Interviewer: What is the target, and where is the site?

Designer: It is a short chain dehydrogenase from Pseudomonas aeruginosa, possibly just one domain. The site spans a strand and nearby helices and loops. All structures and outcomes here are computed predictions, untested by experiment.

Interviewer: The target sequence is: MDMIEADFGRLDCAFNNAGIEIEQDKLADGNEDVFDRIMDVNVKGVWQCMRFEIPLMLKSGGGAIVNTASIAALGAAPKMSIYAASKHAVLGLTRSAAVEYAKKGVRVNAVCPAVIDTDMFRRAAAIEPRKAEFAAALHPVGRIGKAEEIAAAVLYLCSEGAGFTTGIALPVDGGSTCI

The starting binder, a 76-residue minibinder, is: PSRTISLRDLASRIIAGEPADLVDEDDIVVVDDDDDDGEEYVARPVIDGGLVYFPLVSDRGRRLVLVVDVAAVPRR

Backbone model:
Amino acid sequence: MDMIEADFGRLDCAFNNAGIEIEQDKLADGNEDVFDRIMDVNVKGVWQCMRFEIPLMLKSGGGAIVNTASIAALGAAPKMSIYAASKHAVLGLTRSAAVEYAKKGVRVNAVCPAVIDTDMFRRAAAIEPRKAEFAAALHPVGRIGKAEEIAAAVLYLCSEGAGFTTGIALPVDGGSTCI
Amino acid sequence: PSRTISLRDLASRIIAGEPADLVDEDDIVVVDDDDDDGEEYVARPVIDGGLVYFPLVSDRGRRLVLVVDVAAVPRR
């Protein structure tokens, strides 16, 4: 914290892509250690980032924050109820900060990705090709998303063109949540 | 030769879980090729408290930070 604060002195945009997805249990079968880990990373981690970032943005006369939530923040996630709760909490932090700092020129938004082509996903799909086919079928567009498609949404939300956009939960999900 | 990537490519690698080759670099030149005539940033990753921070400082004083979970970084 102190090293970045000393080096920066101000901040214009932040992208908080912290999160883990380690849950595979129905709610009643959940594990307290998993609960604590998910909440510590996915919720406390985002809160701590914004605690650091917002004061720097106030020094700059404004700024933009983008938090990574999930489509699990917008609905149910069977066998991932703690994860879903954590991502709903990210939206709570996002919306609250957006309202609190809007008049100071700080915008705070979230992206809500569905299944995205990551290094981990690609390794699993190379071993079991049907995993990729199943994941693709979950999206009306017929494929999983690309990391650059999420990056484009993040950069838009950080840009001046998004100057009237704050407090939003933006699905980048190939249509998964609109059906 | 320059170690140059676009701002969009850096964000994409972070989202994809592929920042490991960037974490091993001392300095990385990052270019925002859409506005400000190719505004350049210098990035030096910092690991702190289980997170990897990519602080970006441009030659025009614009400052950005990208944060990723250490679990998303293959080496650490």

Take L to F at position 66, in the binder's fifth strand. Would that be predicted to beat the start?

Designer: The start has no reliable pose, so L66 has no known contacts. Most likely, yes, and this becomes the working design. F66 rests against target F15, and the aromatic pairing may help anchor the binder.

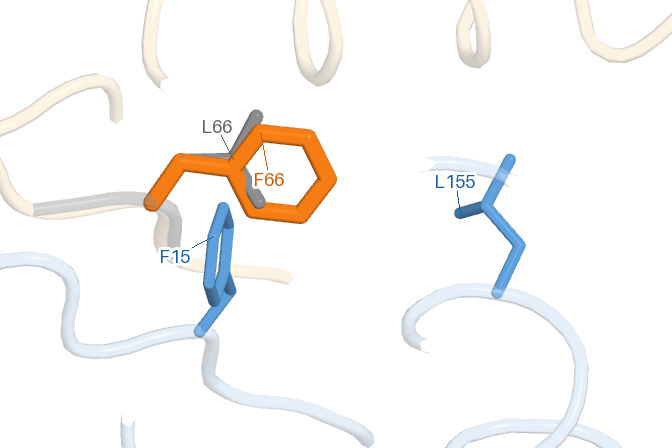
L to F at position 66 near target F15 and L155, with the old side chain gray, the new one orange and target residues blue. Dashes in these pictures mark polar contacts in a single prediction; the text goes by what most predictions agree on, which may be fewer bonds.

Interviewer: Next come D to M at position 48, P to A at 55 and L to V at 56. D48 hydrogen-bonds to target M1's backbone, P55 contacts target I4 and F8, and L56 grazes F8. Does the predicted grip weaken or strengthen?

Designer: It weakens, and the pose becomes uncertain. Losing a hydrogen bond or trimming nonpolar surface could be responsible, but the mutations cannot be separated.

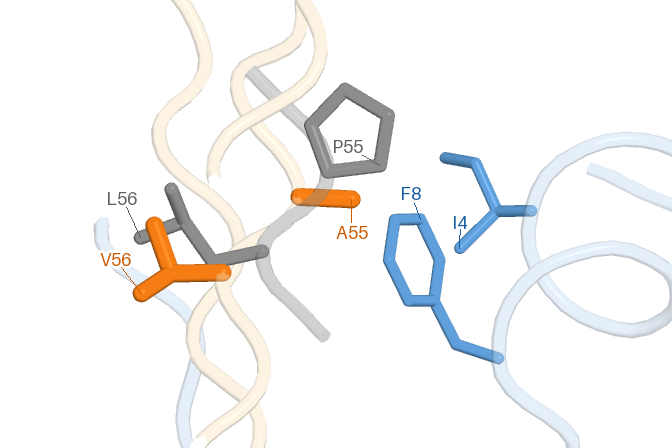
P to A at position 55 and L to V at 56, with target I4 and F8.

Interviewer: S12, in the binder's first helix, lies against target E148. Is S to T at position 12 worse?

Designer: No, it is predicted to be about equivalent, so S12 stays. Threonine also reaches target A147, but its extra methyl group apparently adds little.

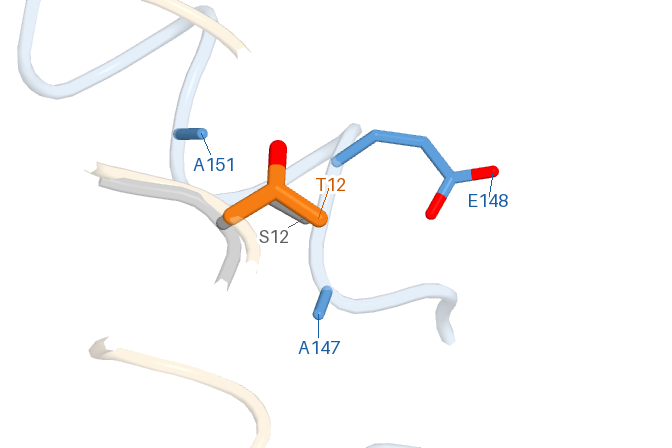
S to T at position 12, with target A147, E148 and A151.

Interviewer: Consider I to N at position 14 with V to L at 68. I14 contacts target N17 and hydrogen-bonds to it through the backbone, while V68 only brushes it. How is the bound state affected?

Designer: It is destabilised in the prediction, with no clear pose. Asparagine may be too polar to replace isoleucine's packing, though the larger L68 could also interfere.

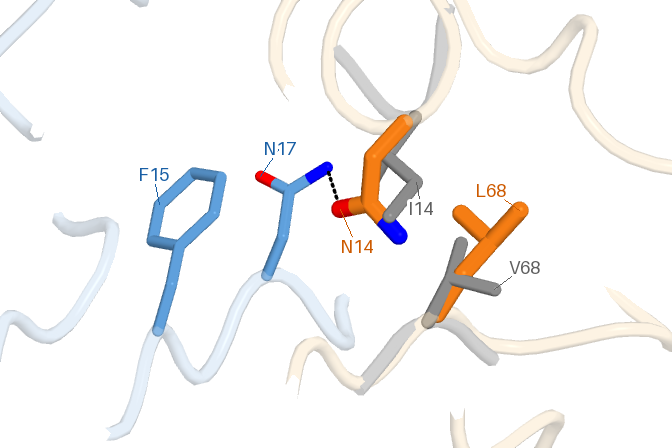
I to N at position 14 and V to L at 68, with target F15 and N17.

Interviewer: Binder A11 sits against target A151, and binder L64 against target C13. Does A to H at position 11, with L to V at 64, enhance binding?

Designer: No, predicted binding falls and the placement is unresolved. Histidine may crowd the target helix, or valine may be too short to reach C13.

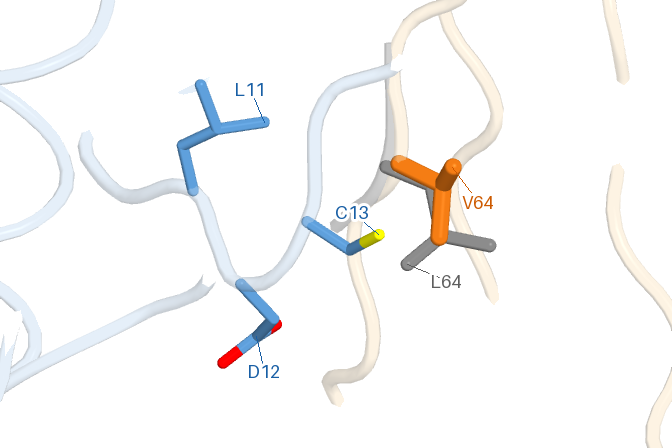
L to V at position 64, with target L11, D12 and C13.

Interviewer: Now I to Q at position 14, G to K at 17 and E to Y at 18. I14 meets target N17 and G17 skims target D119. E18 presses against the like-charged D119 while forming a salt bridge with target R122. Is this a predicted improvement?

Designer: No, a step backward, without a dependable pose. A polar residue at 14 is again a suspect, but so are the lost salt bridge and the loop's lost glycine flexibility.

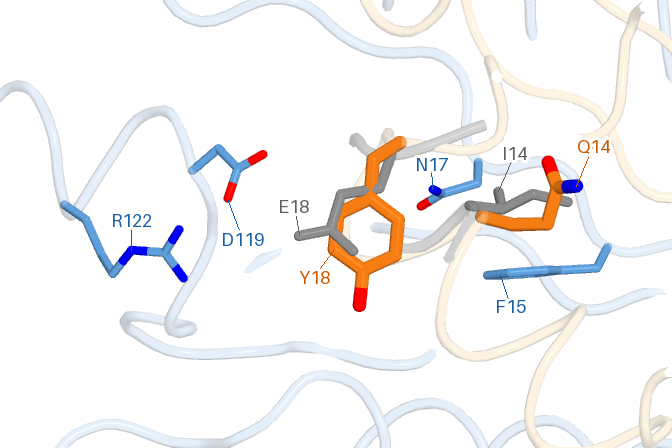
I to Q at position 14 and E to Y at 18, with target F15, N17, D119 and R122.

Interviewer: Take A to R at position 11 and V to L at 67. A11 faces target A151. V67 pairs its backbone with target F15 and N17 and touches target C49. Would this beat the working design?

Designer: Probably not; it is predicted to fall far short, with no settled pose. Arginine may be too bulky, and leucine may suit the paired strand less well than valine, which branches close to the backbone.

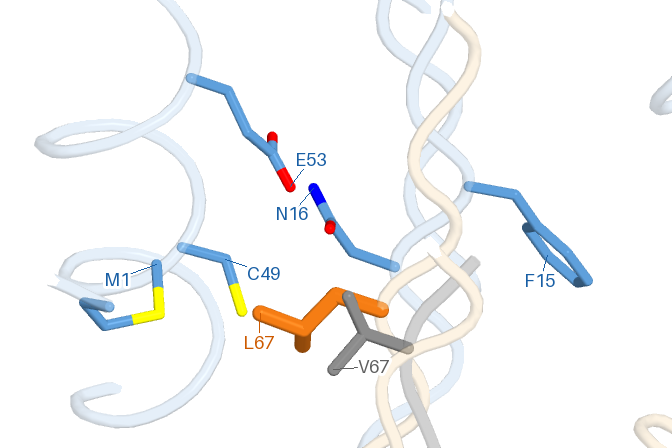
V to L at position 67, laid onto the earlier design's pose, with target F15, N16, C49 and E53.

Interviewer: What about I to V at position 15, D to S at 69 and A to E at 71? I15 nestles among target F15, A147, I150 and A151. D69 lightly touches target N17 through I20 and V41, and A71 grazes I20. Weaker grip or stronger?

Designer: Stronger, by prediction, and all three carry forward. V15 keeps its contacts except A151. S69 meets target A18 and hydrogen-bonds to target G19's backbone, E71 forms a salt bridge with target R37, and binder I14 gains target F15. The new polar contacts may help, though no mutation earns the credit alone.

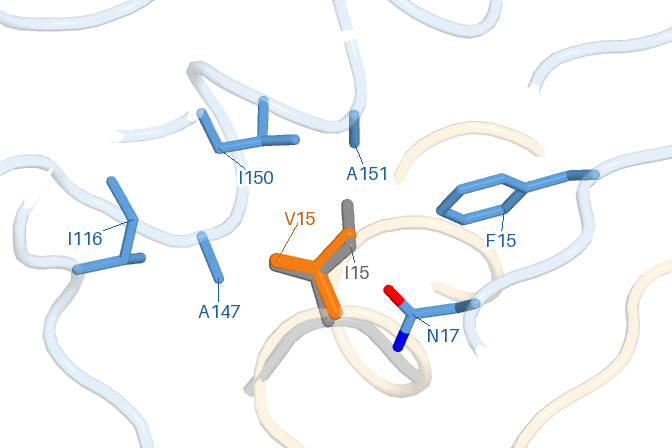
I to V at position 15, with target F15, A147, I150 and A151.

Interviewer: Next are E to S at position 18 and V to S at 57. E18 still sits between target D119 and R122, and V57 leans on target F8. Is this design worse?

Designer: No, it is predicted to be better, and both mutations stay. S18 hydrogen-bonds to D119, while S57 scarcely reaches F8. Relieving charge repulsion plausibly outweighs the lost salt bridge, with serine fitting where tyrosine may not have, but neither appears in isolation.

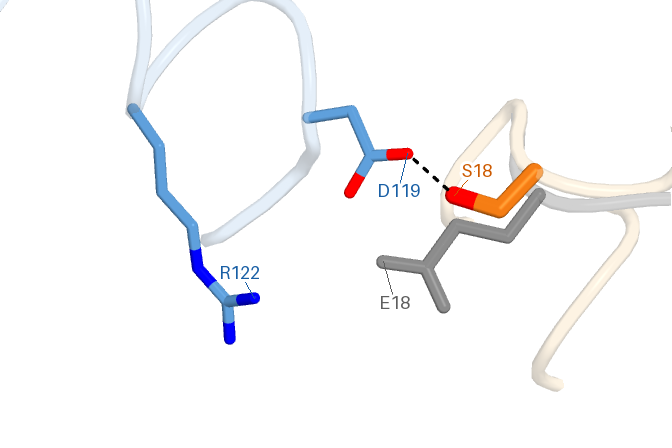
E to S at position 18, with target D119 and R122.

Interviewer: Binder V65 contacts target F8 and L11 and pairs its backbone with target C13 and F15. What does V to A at position 65 do to the bound state?

Designer: The modelled complex is destabilised, so valine stays. Alanine retains the backbone bonds and L11 but loses F8, suggesting that side-chain packing matters on top of strand pairing.

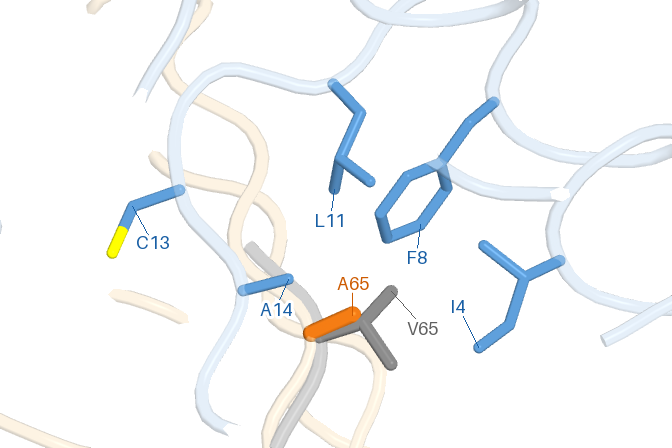
V to A at position 65, with target I4, F8, L11, C13 and A14.

Interviewer: S to T at position 12 returns, with G to N at 50. S12 touches target E148, and G50, in a loop, has no stable contact. Do they enhance binding?

Designer: Yes, in the prediction, and both are kept. T12 adds target A147, N50 reaches target V41 and binder L51 gains target A18, although S18 loses its hydrogen bond. T12 alone was about neutral, which points toward N50, but the surrounding sequence has since changed.

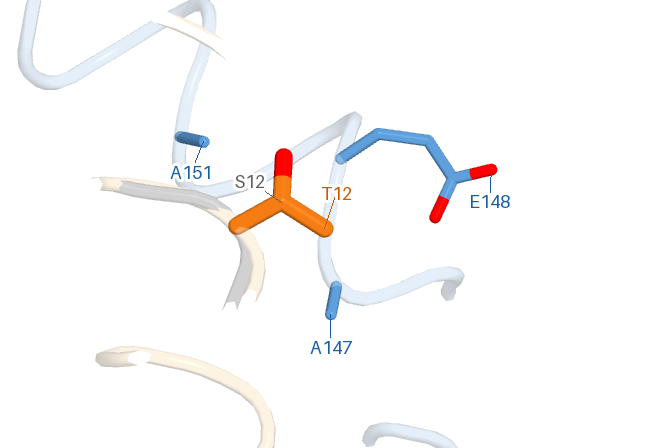
S to T at position 12, with target A147, E148 and A151.

Interviewer: Then D to S at position 35, D to R at 48 and P to L at 55. D35 has no lasting contact, D48 now only brushes target M1, and P55 rests on target I4 and F8. Is an improvement expected?

Designer: Yes, and all three join the working design. The contacts are essentially the same, so they don't explain it. Leucine may suit the strand and that nonpolar patch better than proline, or shedding negative charge may help.

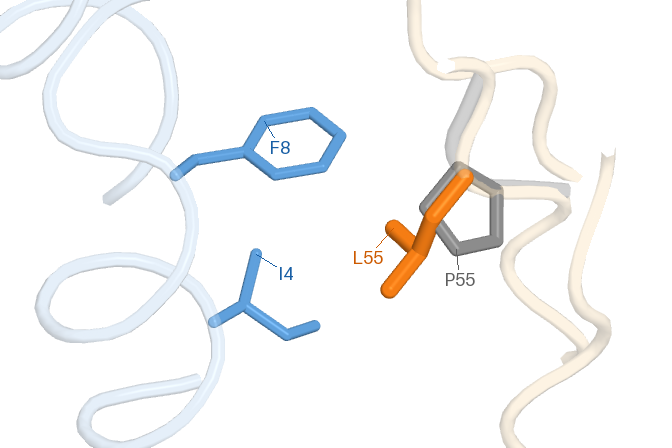
P to L at position 55, with target I4 and F8.

Interviewer: Would A to G at position 11, opposite target A151, beat the working design?

Designer: Probably not; it is predicted to fall short. Glycine hardly reaches A151 and tends to loosen helices. Alongside the histidine and arginine designs, which carried other mutations, this suggests alanine is about the size that fits.

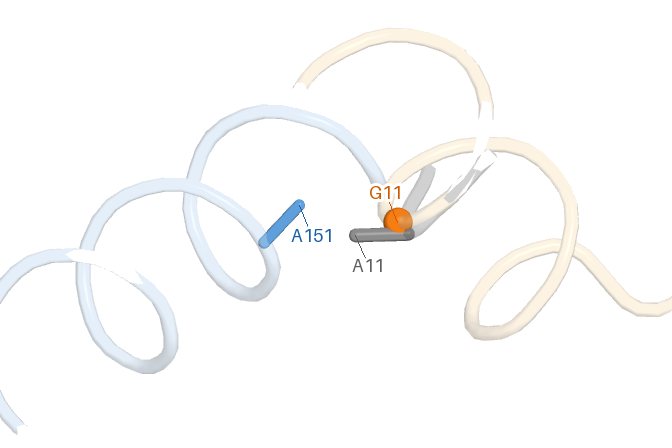
A to G at position 11, with target A151.

Interviewer: Consider L to V at position 55, L to E at 56 and R to M at 62. Binder L55 covers target I4 and F8, binder L56 skims F8, and R62 lies against target D12. Does the grip weaken or strengthen?

Designer: The predicted grip weakens greatly, and no trustworthy pose remains. Reduced packing, a charge near F8 or losing the positive charge beside D12 could each contribute.

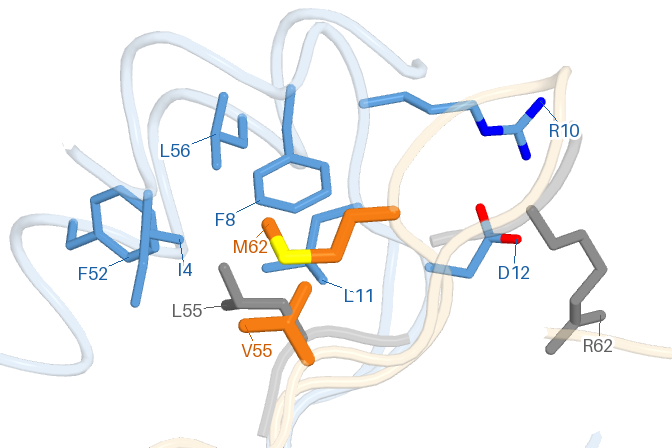
L to V at position 55 and R to M at 62, with target I4, F8, R10, L11 and D12.

Interviewer: P19, in the binder's second helix, has no persistent target contact. Is P to V at position 19 worse?

Designer: No, it is predicted to be better, and it is kept. Valine makes no persistent contact either, so the interface offers no explanation; the effect may lie in the binder's own fold.

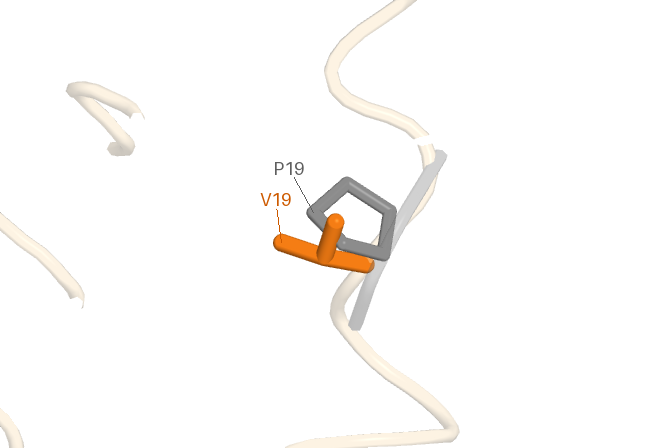
P to V at position 19, with no target residue close enough to draw.

Interviewer: Which design is best overall?

Designer: That one, predicted to bind far better than the start, with a confident interface. Its sequence is: PSRTISLRDLATRIVAGSVADLVDEDDIVVVDDDSDDGEEYVARPVIRGNLVYFLLSSDRGRRLVFVVSVEAVPRR

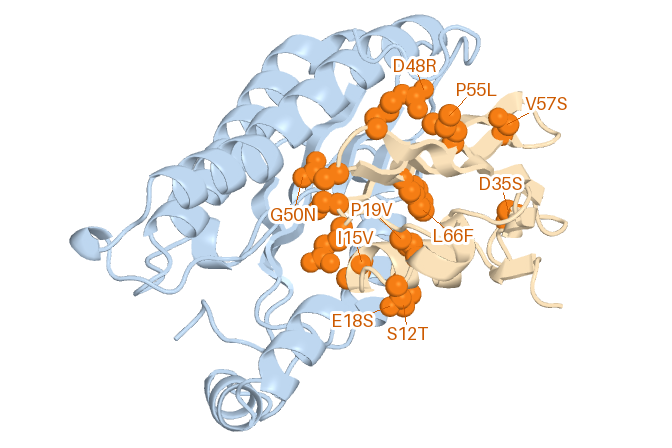
The final complex, with the target pale blue, the binder pale orange and side chains that differ from the start as orange spheres.

Interviewer: So what does this target want?

Designer: The predictions favor a binder strand paired with the target's C13 to N17 strand, with valines at 65 and 67 and aromatic F66 against target F15. Nonpolar L55 and V65 cover target F8, with R62 beside target D12.

They also favor a helix offering small A11 to target A151, and nonpolar I14 and V15 to target F15. At the edges, serines at 18 and 69 supply hydrogen bonds to target D119 and G19 in the final model.

The clearest things to avoid are shrinking binder position 11 or 65. Less certainly, since those mutations come in groups, the predictions disfavor bulk at 11, polar residues at 14, short side chains at 55 and an acid facing target D119.